# Substitution effects in a minibinder against a Mediator subunit 15a domain

The target is mediator of RNA polymerase II transcription subunit 15a isoform X1, from *Tarenaya hassleriana*.

Target sequence: MVWRPPVLDRARDDDHNWRVRLPPGSRLTIVTRIAETIDRCISFSVPVNELRRIAARFEERVYRNAVDQIDYLRIIATRMVIMETKYLSSADSCAPSKS

Starting design, a 78-residue minibinder and the first reference: SEEEEAEEEWERDINEALKLAAEELEALLEEIEEELEEEGGASEEAKKRLKRIRKRIRRAFKEIANFLKSAFRYQKRQ

In silico complex, binder last:
Amino acid sequence: MVWRPPVLDRARDDDHNWRVRLPPGSRLTIVTRIAETIDRCISFSVPVNELRRIAARFEERVYRNAVDQIDYLRIIATRMVIMETKYLSSADSCAPSKS
Amino acid sequence: SEEEEAEEEWERDINEALKLAAEELEALLEEIEEELEEEGGASEEAKKRLKRIRKRIRRAFKEIANFLKSAFRYQKRQ
Repeated sequence: MVWRPPVLDRARDDDHNWRVRLPPGSRLTIVTRIAETIDRCISFSVPVNELRRIAARFEERVYRNAVDQIDYLRIIATRMVIMETKYLSSADSCAPSKS
Repeated sequence: SEEEEAEEEWERDINEALKLAAEELEALLEEIEEELEEEGGASEEAKKRLKRIRKRIRRAFKEIANFLKSAFRYQKRQ
């Protein structure tokens, strides 16, 4: 099936779509956190703009492919937990909670 | 009250998503523990590593849960 450009009609398939129910700004907040997580996982420096672009592409793919809000959140959470766990296992730090 | 219902729904969905993700990881850990038991008394090092991995996973889940709840709030609450 070839994907068509956005429909110019007013009637979209989004009224019953979980995507409409997301809080505004939540996607940007998630993208920002993903970029921060990627930055911690890599050992070389990447410009902030590029980190954000990578994170945004990943988030958009999950957003478009997820079947509902729970599926979207589960995939995001699972990927972030895996990255956090992988980083912690390579570093000696059980991050001290004292400051 | 409609705002209260929306926030309750978001919290339920976040909790359900985290529950599903945790169940997947927990099932994997149980499989690993079963194999270690079959070896007839897994080494103490293996048991310690599993305990550390569980702690790290729980911390990561707490961080992600707090983050998602913050990202999905309607407005700041009093």

All structures and binding effects in this document are computed predictions and should not be read as experimental findings.

## 1. Ala6Gln

The mutant carries one substitution near the start of the binder's helix 1, Ala6Gln, and it is predicted to be beneficial. Ala6 has no steady contact with the target. Gln6 reaches slightly further and lightly touches target Arg21. Elsewhere, binder Ala60 gains a contact with target Glu84, while binder Leu68 loses one with target Leu73. A longer polar side chain plausibly suits the edge of the interface beside a charged arginine, but the new contact is slim and may not account for the whole gain. Gln6 is carried forward into the reference.

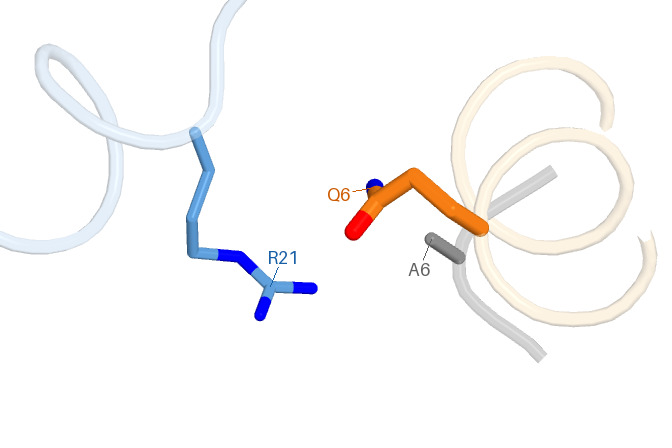
Close-up of Ala6Gln with target Arg21; the old side chain is gray, the new one orange and the target residue blue. In every panel, a dashed line is a polar contact in that particular model; the text goes by what most predictions agree on, which may be fewer bonds.

## 2. Ala60Leu

Ala60Leu, in the middle of the binder's helix 2, is predicted to be deleterious. Both the old alanine and the new leucine pack against target Val81 and Glu84, so the larger side chain adds no new partner of its own. The surroundings shift instead. Binder Trp10 gives up a hydrogen bond to the backbone of target Arg21 while picking up Gln69 and Leu73, and binder Ile64 loses its contact with target Val81. One inference is that the extra bulk disturbs packing that the small alanine allows. The reference keeps Ala60.

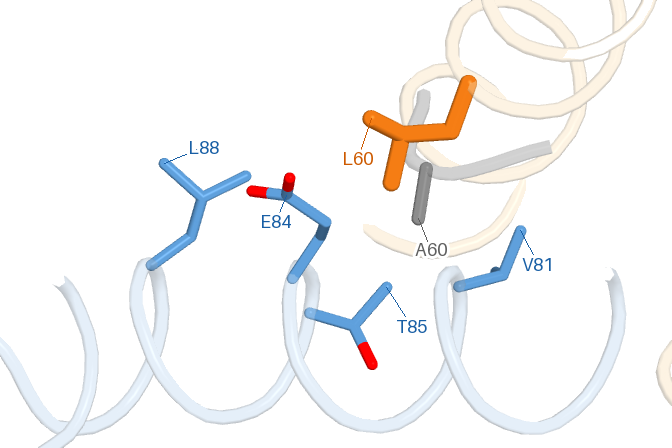
Close-up of Ala60Leu with target Val81, Glu84, Thr85 and Leu88.

## 3. Arg56Leu/Ala71Ile

This mutant combines two helix 2 substitutions, Arg56Leu and Ala71Ile, and the pair is predicted to be helpful. Arg56 lies against target Leu88, Ser89 and Asp92; Leu56 keeps the first two and drops the aspartate. Ala71 only grazes target Pro23, Ser26 and Thr29, whereas Ile71 packs firmly on Ser26, Thr29 and Ile30. Binder Phe72 loses contacts with target Leu22 and Ser26. The likely benefit is added apolar surface facing Leu88 and Ile30, though the two changes are not separated here. Both enter the reference.

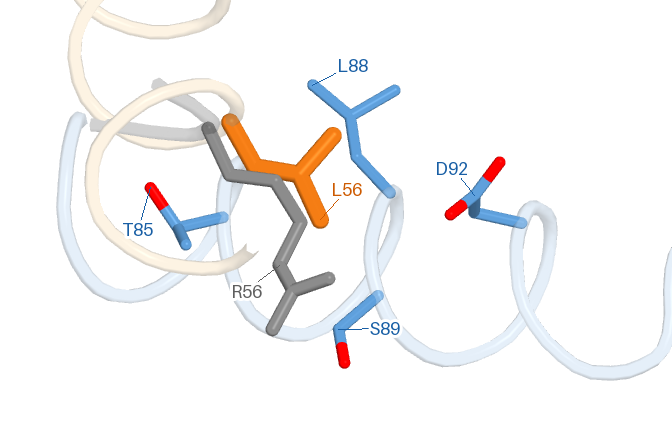
Close-up of Arg56Leu with target Thr85, Leu88, Ser89 and Asp92.

## 4. Ala21Lys

Ala21Lys, on helix 1 of the binder, is predicted to be strongly deleterious. In the reference, Ala21 sits close to target Arg74, Ala77 and Thr78 but makes only slight contact with them. With lysine there, the model no longer places the binder with confidence, so no new contacts can be described. A long side chain probably finds little room at this close approach, and its positive charge would also sit near that of Arg74. The reference retains Ala21.

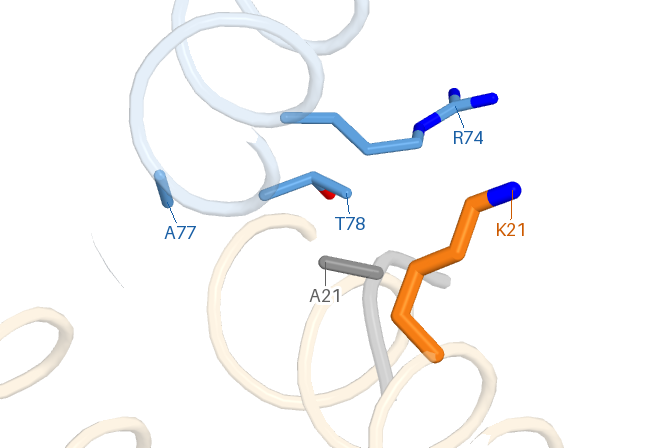
Close-up of Ala21Lys with target Arg74, Ala77 and Thr78.

## 5. Leu28Met/Ile53Leu/Gln75Ile

Three substitutions arrive together: Leu28Met late in helix 1, Ile53Leu early in helix 2 and Gln75Ile near the end of helix 2. The mutant is predicted to be beneficial. None of the original residues has a steady target contact. Afterwards, Met28 packs on target Ile82, Leu53 brushes Thr85 and Ile75 packs on Ser26. Binder Trp10 also gains target Leu73, while binder Phe72 loses it. Extra apolar contact is a reasonable explanation, but the gain cannot be assigned to any one of the three. All are carried forward.

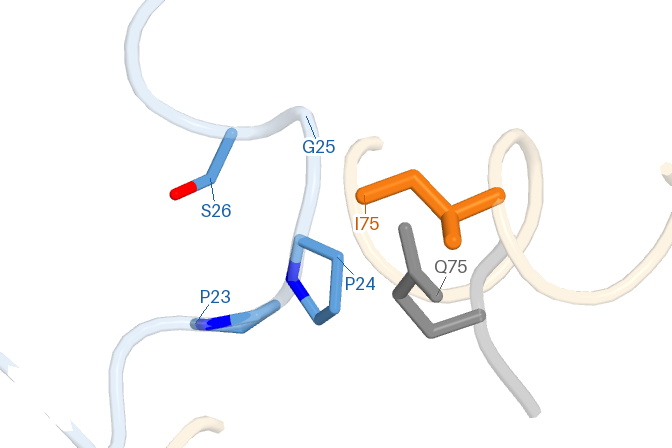
Close-up of Gln75Ile with target Pro23, Pro24, Gly25 and Ser26.

## 6. Leu20Phe/Leu68Ala

Leu20Phe on helix 1 and Leu68Ala on helix 2 are together predicted to be strongly harmful. In the reference, binder Leu20 packs on target Arg74, and binder Leu68 packs on target Ile30 and Ala77. The mutant has no reliable predicted placement, so its contacts cannot be compared. Shrinking Leu68 to alanine should remove apolar surface facing Ile30, and enlarging Leu20 may crowd its neighbours; which matters more is unresolved. Both leucines stay in the reference.

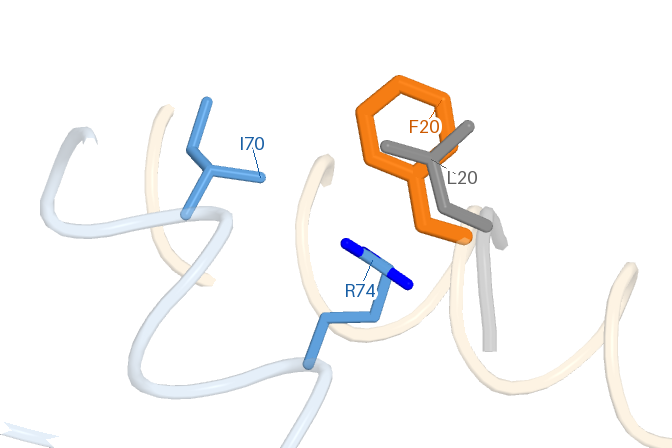
Close-up of Leu20Phe with target Ile70 and Arg74.

## 7. Arg52Leu

Arg52Leu, near the start of the binder's helix 2, is predicted to be neutral. Arg52 forms a salt bridge with target Asp92. Leu52 has no steady partner on the target, and the neighbouring binder Leu56 also loses its contact with target Leu88. That such losses leave the prediction unchanged suggests that this salt bridge contributes little, perhaps because the charges are well exposed to water. With no gain to justify a change, the reference keeps Arg52.

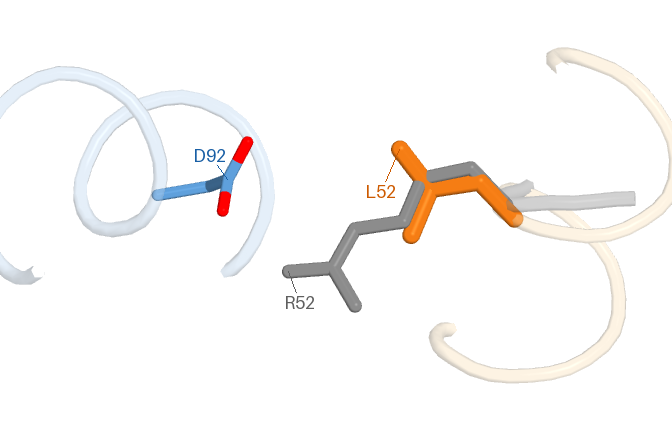
Close-up of Arg52Leu with target Asp92.

## 8. Phe67Gln/Ile71Asn

Two apolar residues on helix 2 become polar in this mutant, Phe67Gln and Ile71Asn, and the prediction is strongly deleterious. Phe67 packs on target Thr29, Ile30, Arg33 and Met80. Gln67 makes only light contact with Arg33, Thr37, Arg40 and Met80. Asn71 gains a hydrogen bond to target Arg33 and still packs on Thr29, but it leaves Ser26 and Ile30. On helix 1, Gln6, Asp13 and Glu24 each lose a target contact as well. The new hydrogen bond evidently does not make up for the apolar packing lost around Ile30. Neither substitution is kept.

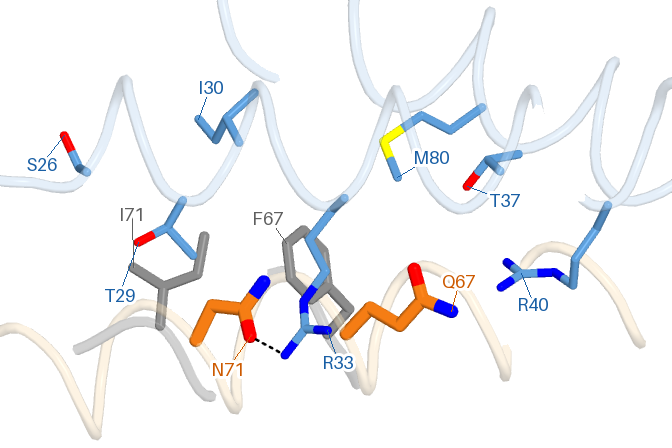
Close-up of Phe67Gln and Ile71Asn with target Ser26, Thr29, Ile30, Arg33, Thr37, Arg40 and Met80.

## 9. Leu18Trp/Phe67Tyr/Phe72Tyr

This mutant joins Leu18Trp on helix 1 to Phe67Tyr and Phe72Tyr on helix 2. It is predicted to be strongly harmful. Beforehand, Leu18 only skims target Ala77, Phe67 packs among Thr29, Ile30, Arg33 and Met80, and Phe72 packs on Pro23. Afterwards the model gives no dependable pose. The tyrosines would bring hydroxyl groups to apolar contacts, and the tryptophan is much larger than the leucine it replaces; any of the three could be responsible. The reference is unchanged.

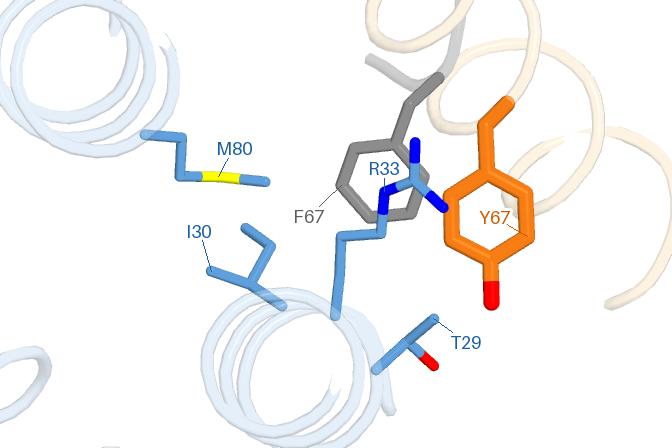
Close-up of Phe67Tyr with target Thr29, Ile30, Arg33 and Met80.

## 10. Phe72Leu/Ile75Gln

Phe72Leu and Ile75Gln, both near the end of helix 2, leave the prediction essentially unchanged, so the pair is classed as neutral. Phe72 packs on target Pro23, while Leu72 has no steady contact. Ile75 packs on target Ser26, while the Gln75 side chain forms a hydrogen bond to the backbone of Pro24. One contact is lost and another is exchanged for a polar one, which may roughly balance, although opposing effects of the two substitutions cannot be excluded. The reference keeps Phe72 and Ile75.

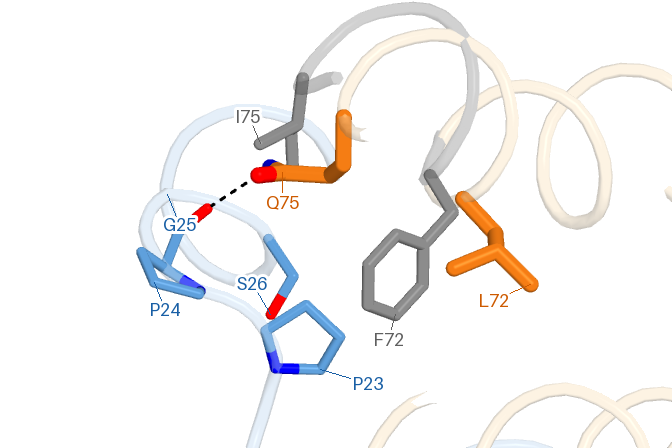
Close-up of Ile75Gln and Phe72Leu with target Pro23, Pro24, Gly25 and Ser26.

## 11. Leu68Phe

Leu68Phe, on the binder's helix 2, is predicted to be neutral. Leu68 packs on target Ile30 and Ala77. Phe68 holds both and adds Leu73 and Met80, so the aromatic ring is well accommodated in this apolar region. At the same time, neighbouring binder Phe67 loses its contact with target Met80, which may offset part of the gain. The reference continues with Leu68.

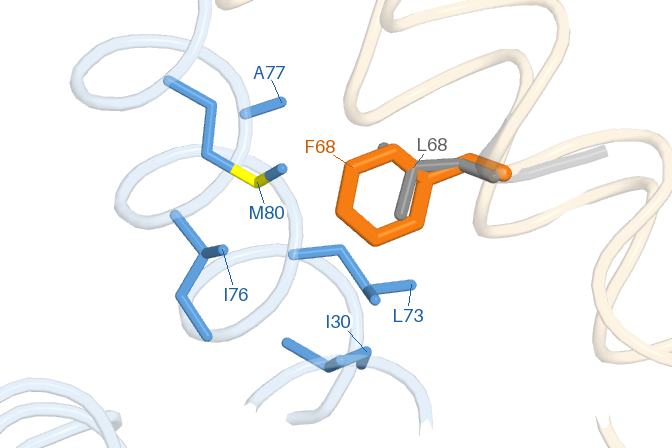
Close-up of Leu68Phe with target Ile30, Leu73, Ile76, Ala77 and Met80.

## 12. Trp10Asn/Ala21Tyr

Both substitutions here are on helix 1, Trp10Asn and Ala21Tyr, and together they are predicted to be strongly deleterious. Trp10 packs on target Pro23, Gln69 and Leu73; Ala21 lies close to Arg74, Ala77 and Thr78. The mutant's pose is too uncertain to read contacts from. Asparagine would supply far less apolar surface than tryptophan, and tyrosine is much bulkier than alanine. Either change could do the damage, and the mutant does not separate them. Trp10 and Ala21 remain.

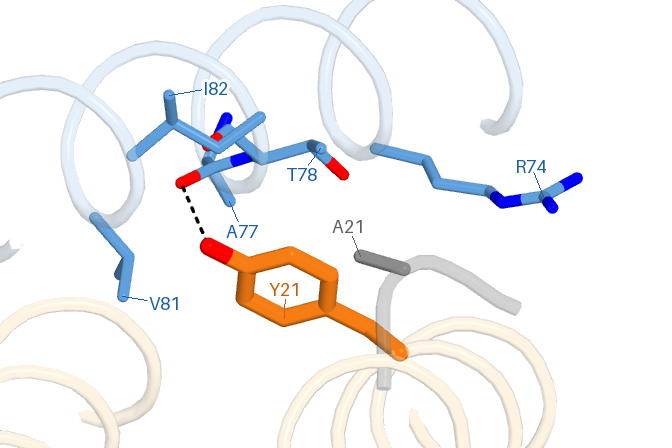
Close-up of Ala21Tyr with target Arg74, Ala77, Thr78, Val81 and Ile82.

## 13. Glu24Leu/Arg52Ile

Glu24Leu on helix 1 and Arg52Ile on helix 2 each replace a charged residue with an apolar one. The mutant is predicted to be strongly harmful. Glu24 forms a salt bridge with target Arg74 and a hydrogen bond to Thr78; Leu24 makes neither. Arg52 loses its salt bridge with target Asp92. Because Arg52Leu alone is neutral, suspicion falls mainly on Glu24, whose negative charge complements Arg74, but isoleucine at position 52 is not tested by itself. The reference keeps both charged residues.

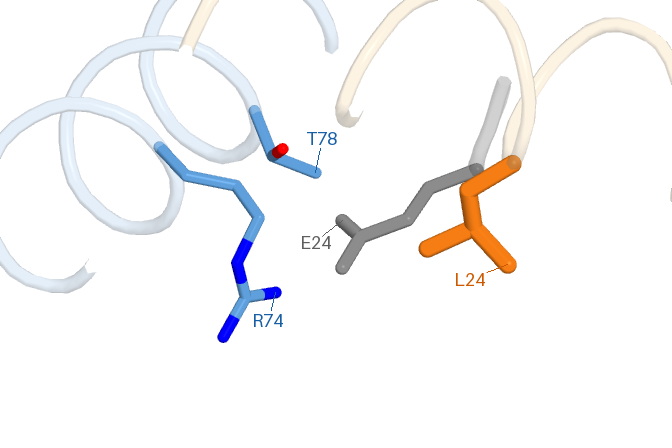
Close-up of Glu24Leu with target Arg74 and Thr78.

## 14. Ala17Asp/Glu24Trp

Ala17Asp and Glu24Trp, both on helix 1, are jointly predicted to be strongly deleterious. Ala17 packs on target Ile70, Leu73 and Arg74, and Glu24 pairs with Arg74 and Thr78 as before. No confident arrangement emerges for the mutant. Aspartate would place a charge beside Ile70 and Leu73, while tryptophan would remove the negative charge facing Arg74. The two effects cannot be told apart, and the reference stands.

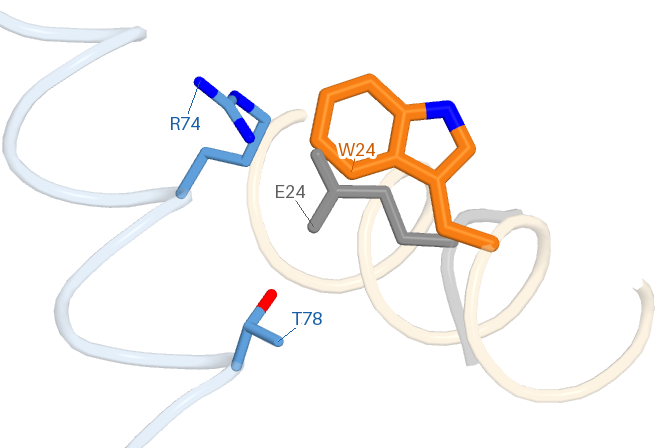
Close-up of Glu24Trp, laid onto the earlier design's pose, with target Arg74 and Thr78.

## 15. Ala21Glu/Glu24Ser/Phe61Lys

This mutant has Ala21Glu and Glu24Ser on helix 1 and Phe61Lys on helix 2. It is predicted to be strongly harmful. In the reference, Ala21 approaches target Arg74, Ala77 and Thr78, Glu24 holds Arg74 and Thr78, and Phe61 packs on Val81. The mutant's predicted pose is not reliable. Moving the negative charge from position 24 to 21 does not preserve the interface, and lysine is a poor match for apolar Val81. The share of each substitution is unknown, and none is kept.

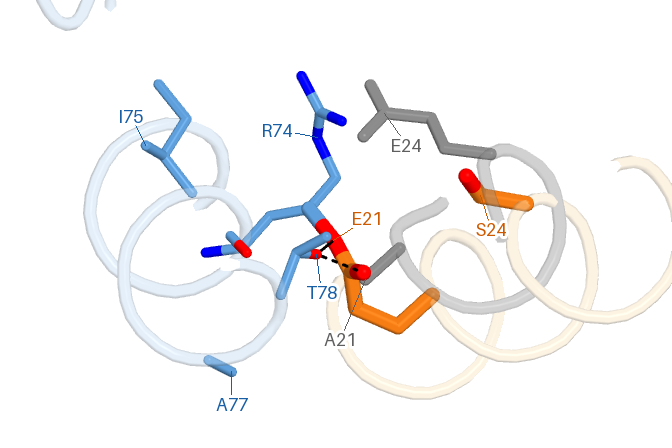
Close-up of Ala21Glu and Glu24Ser with target Arg74, Ile75, Ala77 and Thr78.

## 16. Phe67Met

Phe67Met, on helix 2, is predicted to be neutral. Phe67 packs on target Thr29, Ile30, Arg33 and Met80; Met67 retains only Arg33 and Met80. Two neighbouring binder residues also lose contacts, Ala60 with target Val81 and Leu68 with Ile30. The contacts alone would suggest a loss, so they do not fully explain the result. Methionine is at least still a large apolar side chain. The reference keeps Phe67.

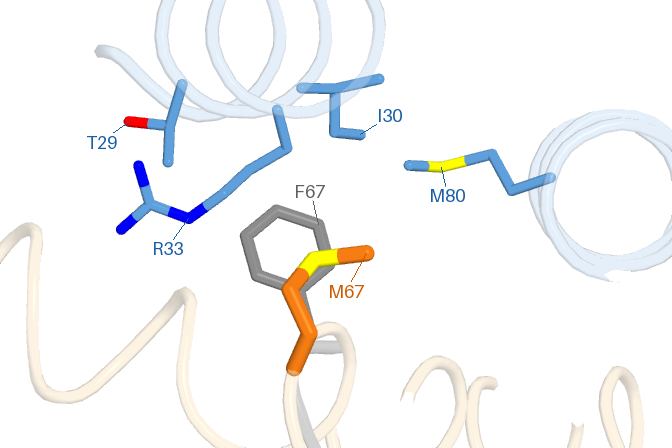
Close-up of Phe67Met with target Thr29, Ile30, Arg33 and Met80.

## 17. Trp10Phe/Leu68Phe

Trp10Phe on helix 1 is paired with Leu68Phe on helix 2, and the mutant is predicted to be beneficial. Phe10 packs on the same target residues as Trp10: Pro23, Gln69 and Leu73. Phe68 again extends from Ile30 and Ala77 to Leu73 and Met80. Binder Ile75 and Gln78 both gain target Thr29, while Ile71 loses Ser26 and Thr29 and Asp13 loses packing on Gln69. Since Leu68Phe alone is neutral, the gain may come from Trp10Phe or from the two rings together near Leu73. Both substitutions join the reference.

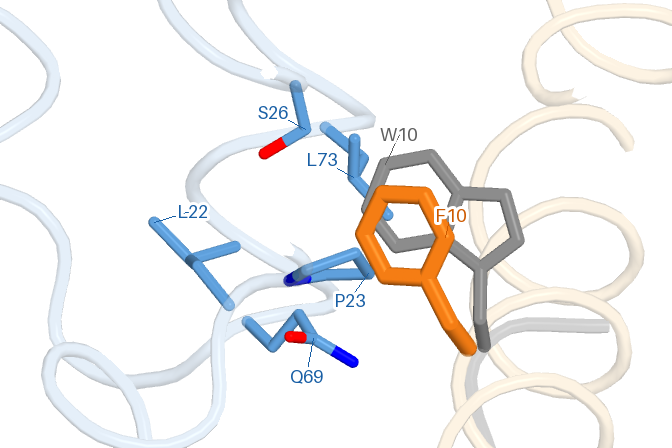
Close-up of Trp10Phe with target Leu22, Pro23, Ser26, Gln69 and Leu73.

## 18. Ile75Val

Ile75Val, near the end of helix 2, is predicted to be deleterious. Ile75 packs on target Gly25, Ser26 and Thr29, whereas the shorter valine packs only on Pro23. Binder Ile71 regains Thr29, but binder Gln78 loses its hydrogen bond to that same residue. The smaller apolar side chain probably covers this stretch of the target less well. The reference retains Ile75.

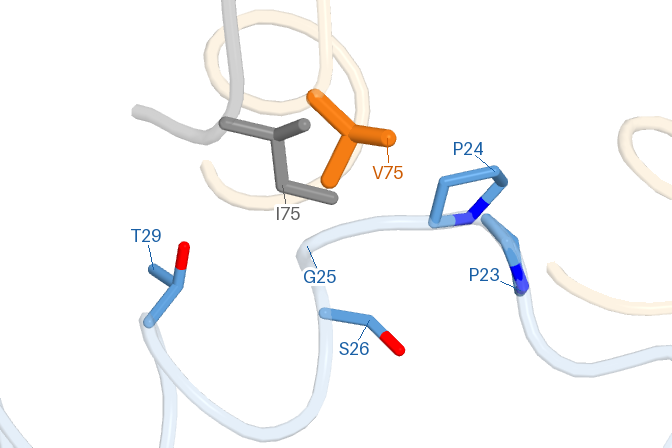
Close-up of Ile75Val with target Pro23, Pro24, Gly25, Ser26 and Thr29.

## Final design

The best design overall is the mutant from section 17. It differs from the starting design by Ala6Gln, Trp10Phe, Leu28Met, Ile53Leu, Arg56Leu, Leu68Phe, Ala71Ile and Gln75Ile, and it is predicted to be much better than that start.

Final design sequence: SEEEEQEEEFERDINEALKLAAEELEAMLEEIEEELEEEGGASEEAKKRLKRLRKLIRRAFKEIANFFKSIFRYIKRQ

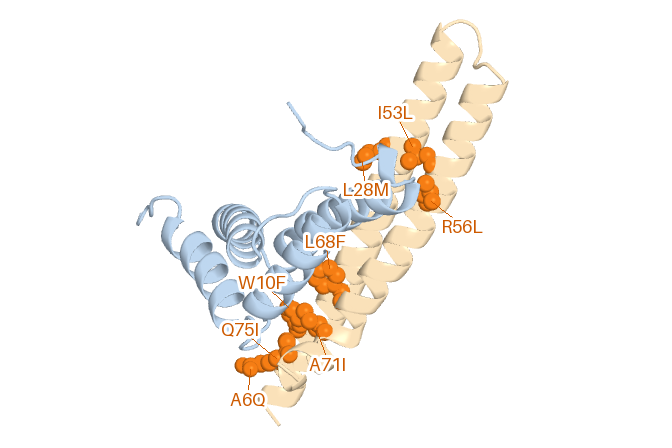
The whole final complex, with the target pale blue, the binder pale orange and the side chains that differ from the start shown as orange spheres.

## What this target wants from a binder

The predictions favor a two-helix binder with an apolar centre and a few well-placed charges. On helix 2, positions 67, 68 and 71 face target Ile30 and its neighbours. Phenylalanine or methionine serves at 67, leucine or phenylalanine at 68, and isoleucine at 71. Polar replacements at 67 and 71 fail together, and alanine at 68 fails alongside another change.

On helix 1, position 10 calls for an aromatic residue against target Pro23, Gln69 and Leu73; phenylalanine appears at least as good as tryptophan. Positions 21 and 60 are best left as alanine. Lysine at 21 is strongly harmful by itself, glutamate and tyrosine there appear only in failing combinations, and leucine at 60 is also unfavorable.

Glutamate at 24 matches target Arg74 and Thr78, and every mutant that lacks it is predicted to be much worse, though always with other substitutions present. The salt bridge from Arg52 to target Asp92, by contrast, seems dispensable.

The end of helix 2 is more forgiving. Isoleucine is preferred to valine at 75, yet glutamine there, combined with leucine at 72, is neutral. The main things to avoid are bulk where the helices approach closely, polar groups facing Ile30, and loss of the negative charge opposite Arg74.